# Minibinder mutations against bacterial ElaA

The target is the bacterial protein ElaA.

Target sequence: MSRIQWLCLPFNQLTTLQLYQLLKLRVDVFVVEQNCPYPELDNKDIQDDVYHLLGYSKQDLVACARLLPVGISYSEVSIGRIATSEMARGNGLGNNLLSEALTQTQSLWPDQSITIGAQQHLFRFYQAHGFEQISEMYLEDGIPHIDMTLIK

Starting binder: DERRRRREERRRIYELLRDQFERRIEYYQRMEEEGGDLSEDEFLYLLNRSNFSEREREELRQARRDGSGIIEEFLALLRRKYEEVEYQLELLEQ

Predicted complex (target, then binder):
Amino acid sequence: MSRIQWLCLPFNQLTTLQLYQLLKLRVDVFVVEQNCPYPELDNKDIQDDVYHLLGYSKQDLVACARLLPVGISYSEVSIGRIATSEMARGNGLGNNLLSEALTQTQSLWPDQSITIGAQQHLFRFYQAHGFEQISEMYLEDGIPHIDMTLIK
Amino acid sequence: DERRRRREERRRIYELLRDQFERRIEYYQRMEEEGGDLSEDEFLYLLNRSNFSEREREELRQARRDGSGIIEEFLALLRRKYEEVEYQLELLEQ
Repeated sequence: MSRIQWLCLPFNQLTTLQLYQLLKLRVDVFVVEQNCPYPELDNKDIQDDVYHLLGYSKQDLVACARLLPVGISYSEVSIGRIATSEMARGNGLGNNLLSEALTQTQSLWPDQSITIGAQQHLFRFYQAHGFEQISEMYLEDGIPHIDMTLIK
Repeated sequence: DERRRRREERRRIYELLRDQFERRIEYYQRMEEEGGDLSEDEFLYLLNRSNFSEREREELRQARRDGSGIIEEFLALLRRKYEEVEYQLELLEQ
């Protein structure tokens, strides 16, 4: 299993290359792979206390997540933009990404519940990490979602 | 066939949502016709059982704080969501 080097950085500490790689990965997954044209850049990336989790396999960015303090997307702390590179396969990378995101989020904001707007088809993936559904199903940009929370 | 399975699942989901939005529109239309109003507890109950995103739920909370006709706001949002799901069903048929 390839070793992943994790970085957790606020916007102003990203290099231009890191930022480009991050946005390319997000667009490749959320817009291209999902065939979902929507404004993927939502101005939350640049807000104070928002952090970007980057997972590198050597020089390739293969995983990312966005860690949000209370009040940005939810009243709780939240994690969004959870994506892995298609080429990196599913060799446990998604589980490692979520585990790292949870570790970093709990370090940044201890003793806070964490909420995710999850795509419905990933329900069991998040459930396996202790998340519980807290909302009815809804559409976001045409894709079915549910809100799930890990209570601490 | 992976693609077909996901398309069929999405179709079922959209059909479920369309049915739910239609029935909720009828419910709120009757409530509006009867001159009904929502207590704070009733509002929170209905909001928490909605098929709305957190952004949409916050829009309704703000409308209530602003003194807007909250039943009219629910209807307006439900009609927009109904149209959205109809559009998604149309796309799946192409």

All structures and binding effects here are model predictions, so experiments could tell a different story.

## Contacts along the target's 137–147 segment

The first variant combines Y14H, E54A, R55E and Q88M, and is predicted to be strongly deleterious. In the starting binder, Y14 rests on target L139 and hydrogen bonds to the backbone of target G142. Binder E54 lies against target Y74, R55 forms a salt bridge with target E140, and Q88 touches target G142. The variant has no reliable docked position. Putting a negative charge beside E140 is a plausible problem, but the mutations cannot be judged separately.

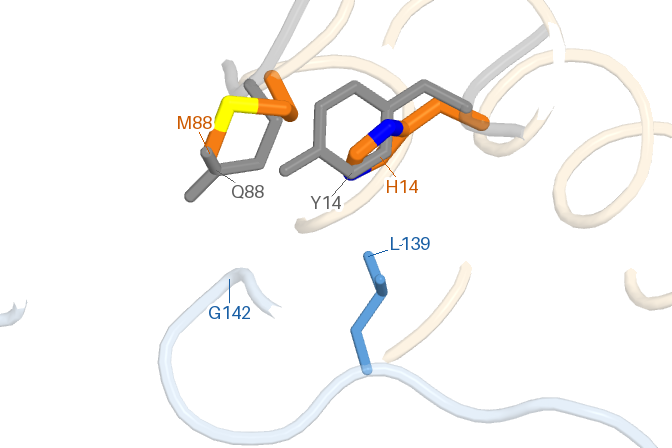
Y14H and Q88M near target L139 and G142, with old side chains in gray, new ones in orange and target residues in blue. The close-ups each come from a single predicted structure, whose polar contacts are dashed; only those that persist from model to model count as bonds in the text.

N51S, R55Y, R57Q and E84Q together are predicted to diminish binding sharply. Originally, binder N51 hydrogen bonds to the backbone of target M137, R55 and R57 pair with target E140 and D147, and E84 contacts target L139. The model cannot place this variant with confidence, perhaps because neither tyrosine nor glutamine supplies the charge for a salt bridge, and serine has less reach than asparagine.

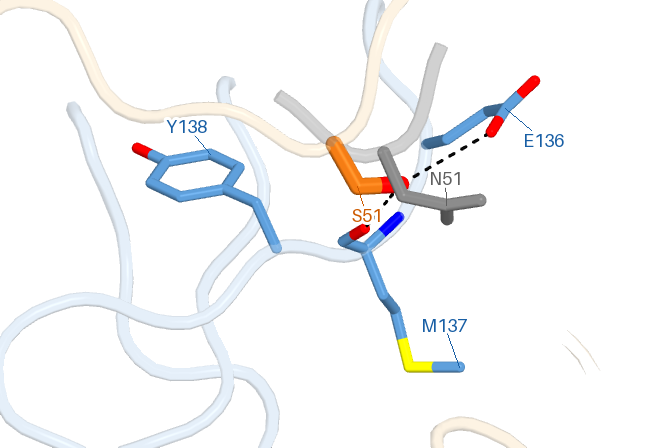
N51S beside target E136, M137 and Y138.

I13A with N48R is predicted to be beneficial, and this variant becomes the running best. In helix 1, A13 sits against target M137 and P144 just as isoleucine did. Position 48, in helix 2, has no consistent target contact before or after. A smaller side chain may let helix 1 settle more comfortably, though the contacts themselves do not explain the gain or identify the mutation responsible.

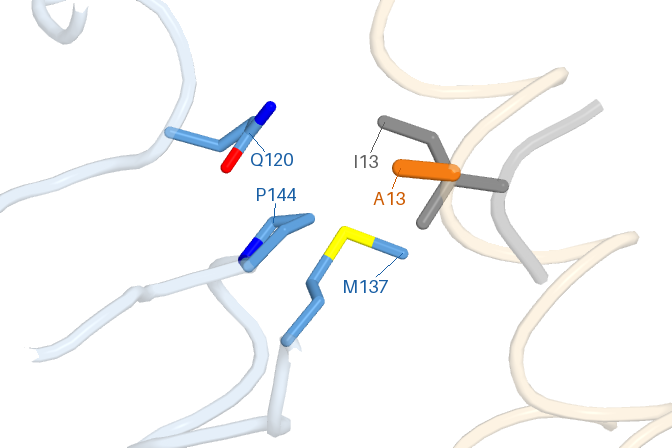
I13A near target Q120, M137 and P144.

## Helix 1 and the binder's 51–53 loop

Adding L16P, L17Y, F52W and R55K brings a large predicted loss of binding. In the running best, L16 leans on target M137, while L17 covers target M137, Y138 and L139. Binder F52 only grazes target Y138, and R55 pairs with target E140. No dependable complex emerges for the variant. Proline tends to disrupt helices and tyrosine may crowd the space around L17, so this says little about the conservative lysine swap.

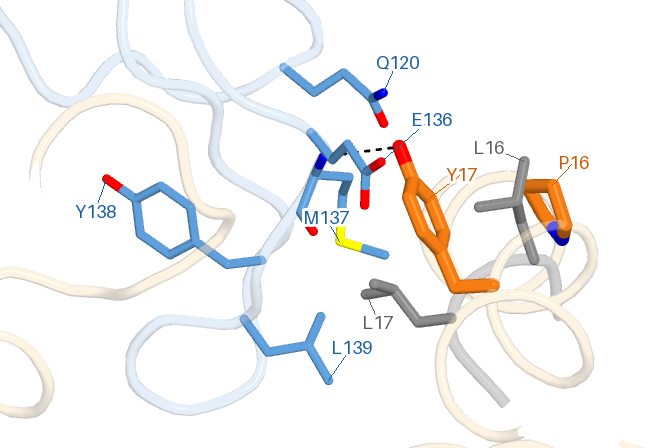
L17Y and L16P near target M137, Y138 and L139.

The combination R10T, Y14D, L17Y and E84F is also predicted to be highly deleterious, and its placement is uncertain. Binder R10 had only marginal contact with target I143 and P144, as did E84 with target L139. The likelier causes are Y14D and L17Y. Aspartate replaces a ring lying on target L139 and P144 with a short, charged group, while tyrosine adds bulk and a hydroxyl to a largely nonpolar contact.

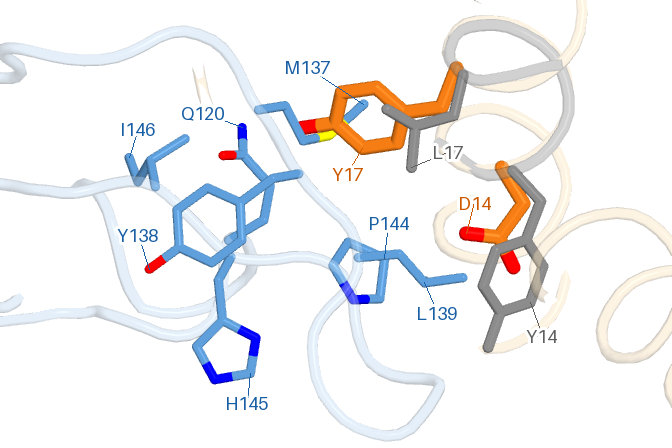
L17Y and Y14D, overlaid on the running best's pose, near target M137, Y138, L139 and P144.

R49Q, F52L, S53D and E84D are predicted to reduce binding severely, again without a trustworthy pose. Binder R49, F52 and E84 previously just brushed target E136, Y138 and L139, respectively. S53 was more involved, touching target Y138 and hydrogen bonding to target E140. Aspartate there could repel E140, which makes S53D a reasonable suspect.

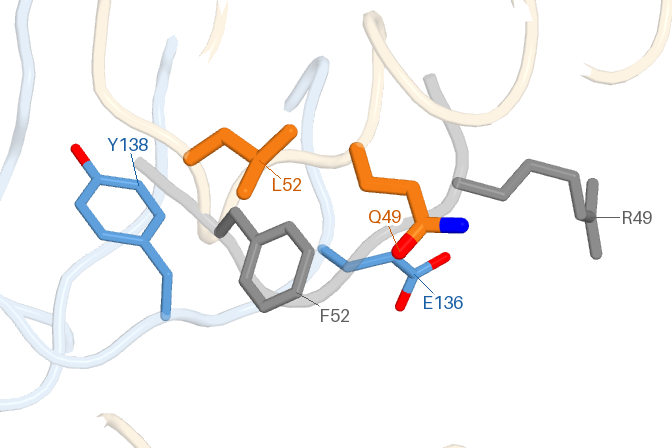
R49Q and F52L, overlaid on the running best's pose, beside target E136 and Y138.

L16E, Q20A, F52L and K81N are predicted to boost binding, and all four carry forward in the new running best. E16 keeps leucine's contact with target M137, presumably through the carbon portion of its side chain. Position 20 remains away from the target, and L52 skims target Y138 as phenylalanine did. N81 gives up lysine's hydrogen bond to the backbone of target L139 and retains only a light touch.

Elsewhere, binder R49 gains a salt bridge with target E136, and E84 gains contact with target G142. These may outweigh the lost bond, although no single mutation can take credit. Since F52L is tolerated here, it probably does not account for the previous result on its own.

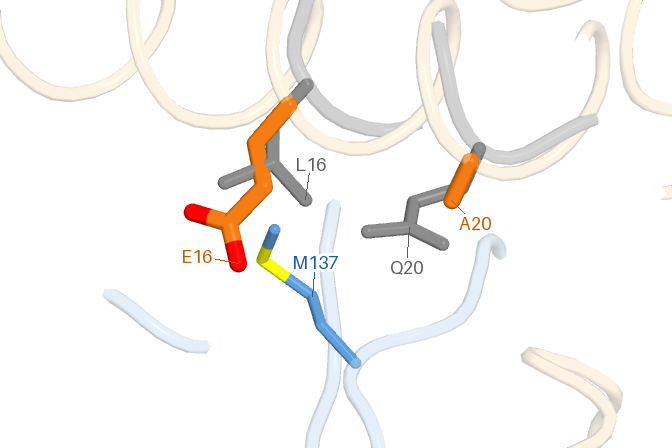
L16E and Q20A near target M137.

## Helices 2 and 4 and the central contacts

The pair L46K and L78S is predicted to be neutral, leaving the running best unchanged. These positions, in helices 2 and 4, make no lasting target contact with either the old or the new side chains. Binder E84 loses its contact with target G142, which suggests that this interaction matters little.

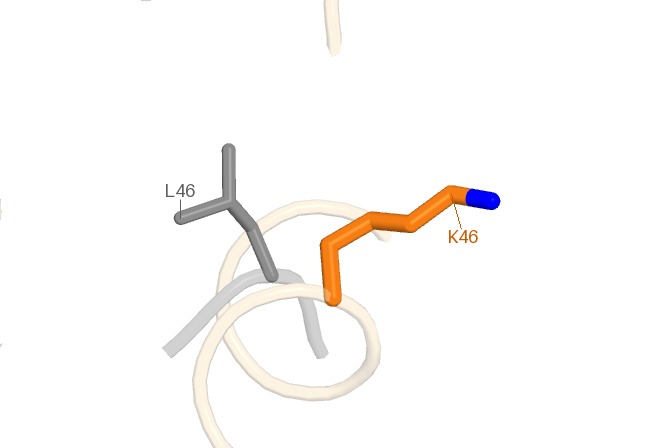
L46K, with no target residue close enough to be drawn.

For R6N, Y14L, R55Y and V85M, the predicted effect is strongly deleterious. L14 only grazes target L139, losing tyrosine's contact with target P144 and its hydrogen bond to target G142. Y55 lies against target Y38 in place of the salt bridge to E140, and N6 loses a faint contact with target H121. Binder E84 also leaves G142.

There are gains: M85 packs more fully against target L139 than valine did, and binder R10 bonds to the G142 backbone. Apparently these cannot make up for the losses, most plausibly those at positions 14 and 55.

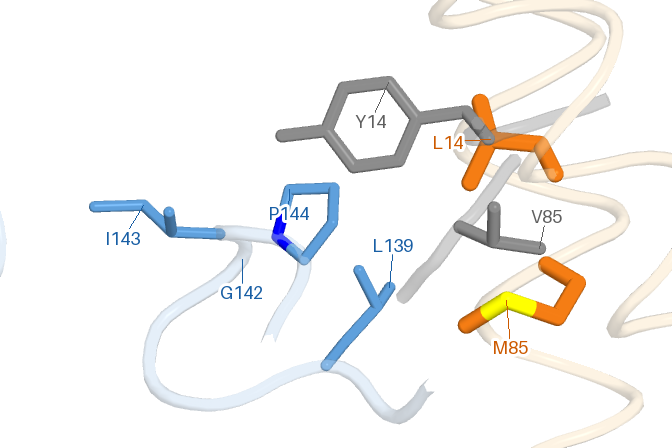
Y14L and V85M around target L139, G142, I143 and P144.

L17R with S53F is predicted to diminish binding greatly, and the model finds no convincing arrangement. Arginine brings a charge to the patch of target M137, Y138 and L139 that leucine covered. Phenylalanine puts a large ring where a small serine sat against Y138. Either could disrupt the fit.

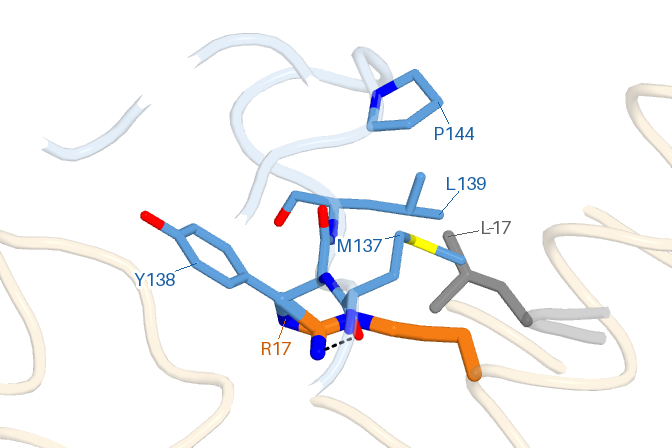
L17R facing target M137, Y138, L139 and P144.

A steep drop in predicted binding follows A13S, N51R, L52Y and E54D. Before the change, A13 contacts target M137 and P144, N51 bonds to the M137 backbone, L52 brushes target Y138, and E54 reaches target Y74. The new pose is unresolved. Arginine may be too long to reproduce the backbone bond, serine adds polarity at a nonpolar site, and aspartate may fall short of Y74.

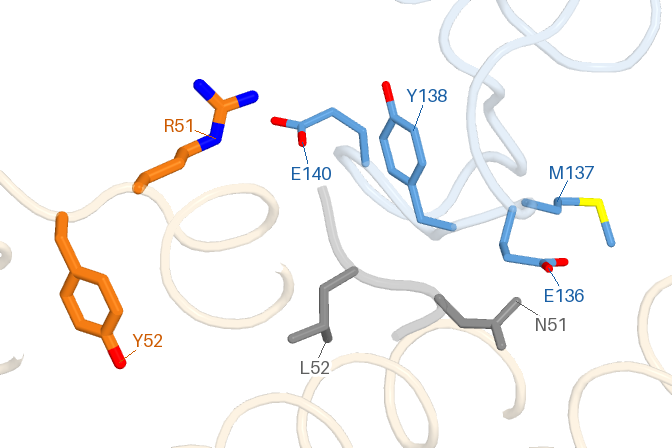
N51R and L52Y, overlaid on the running best's pose, near target E136, M137, Y138 and E140.

Y14W, N51Y, N81K and Q88S are predicted to be very deleterious as a set, with no reliable binding geometry. Binder N81 and Q88 previously lay by target L139 and G142, and lysine at 81 was already compatible with docking in earlier designs. Suspicion therefore falls more on Y14W and N51Y, which alter the side chains that hydrogen bond to the backbone at target G142 and M137.

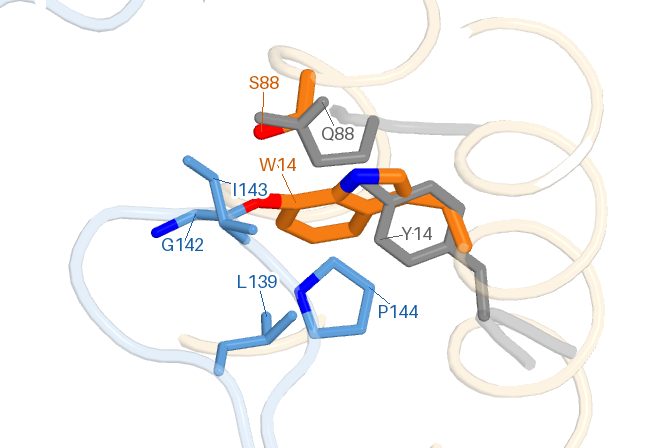
Y14W and Q88S near target L139, G142, I143 and P144.

## The regions around target H121, G142 and E136

R6L and E22R are predicted to leave binding essentially unchanged and are not retained. L6 packs against target H121, which arginine only grazed, and binder E9 joins that contact. Position 22 stays clear of the target. Extra packing at this edge seems to offer little.

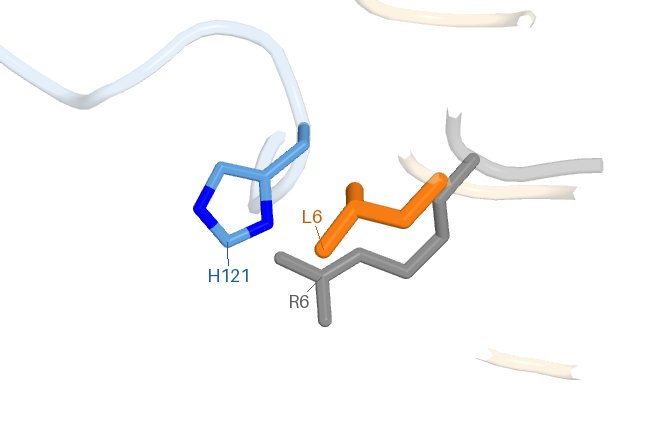
R6L beside target H121.

Y14F with E54M is predicted to be deleterious, though less severely than the earlier losses. F14 keeps the ring contacts with target L139 and P144 but lacks the hydroxyl that bonded to target G142. M54 still touches target Y74. Binder L17 gains contact with P144 and V85 with L139, while Q88 loses G142. The missing hydrogen bond is the most likely explanation, consistent with every other variant that replaces Y14, but E54M could contribute.

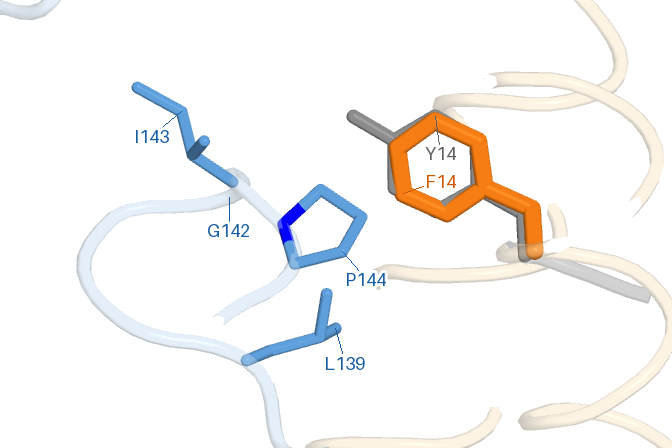
Y14F against target L139, G142, I143 and P144.

R48S, R49K, E84A and Q88E are predicted to be neutral overall, so the running best stands. S48 loses arginine's slight contact with target E136, and K49 only brushes that residue where R49 formed a salt bridge. A84 loses target G142 and most of its contact with target L139. E88 still touches G142, and binder L17 gains target P144. These outer positions appear forgiving, and the R49 salt bridge looks dispensable.

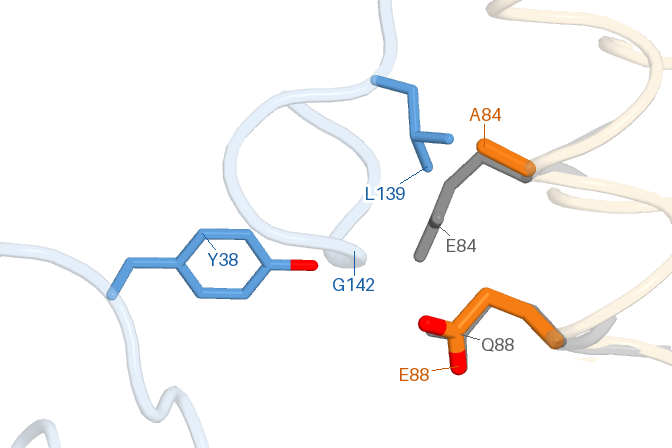
E84A and Q88E near target Y38, L139 and G142.

## The resulting design and what ElaA favors

The best design overall carries I13A, L16E, Q20A, N48R, F52L and K81N. It has a confidently modelled interface and is predicted to bind better than the starting binder.

Final binder: DERRRRREERRRAYEELRDAFERRIEYYQRMEEEGGDLSEDEFLYLLRRSNLSEREREELRQARRDGSGIIEEFLALLRRNYEEVEYQLELLEQ

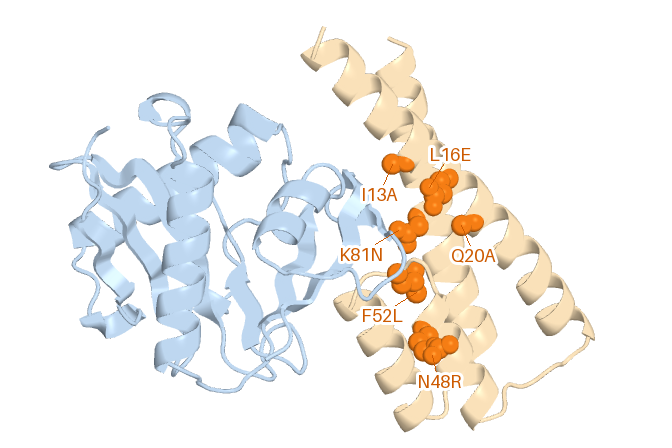
The final complex, with the target in pale blue, the binder in pale orange and the side chains that differ from the start as orange spheres.

The predictions favor nonpolar packing over target M137, Y138, L139 and P144, supported by hydrogen bonds to the target backbone. In binder helix 1, that means a small alanine at 13, leucine at 17 and tyrosine at 14, whose ring provides packing while its hydroxyl reaches target G142. In the loop, they favor asparagine at 51 for the M137 backbone and a small, uncharged serine at 53 beside Y138. In helix 3, the favored design keeps E54 against target Y74, with R55 and R57 pairing with target E140 and D147. Binder positions 6, 48, 49, 84 and 88 appear more flexible.

The predictions argue against replacing Y14 or N51, adding bulk or charge at 17 or 53, placing proline in helix 1, and putting acidic residues next to target E140. Because every variant changes several residues at once, these preferences are inferences from the overall pattern.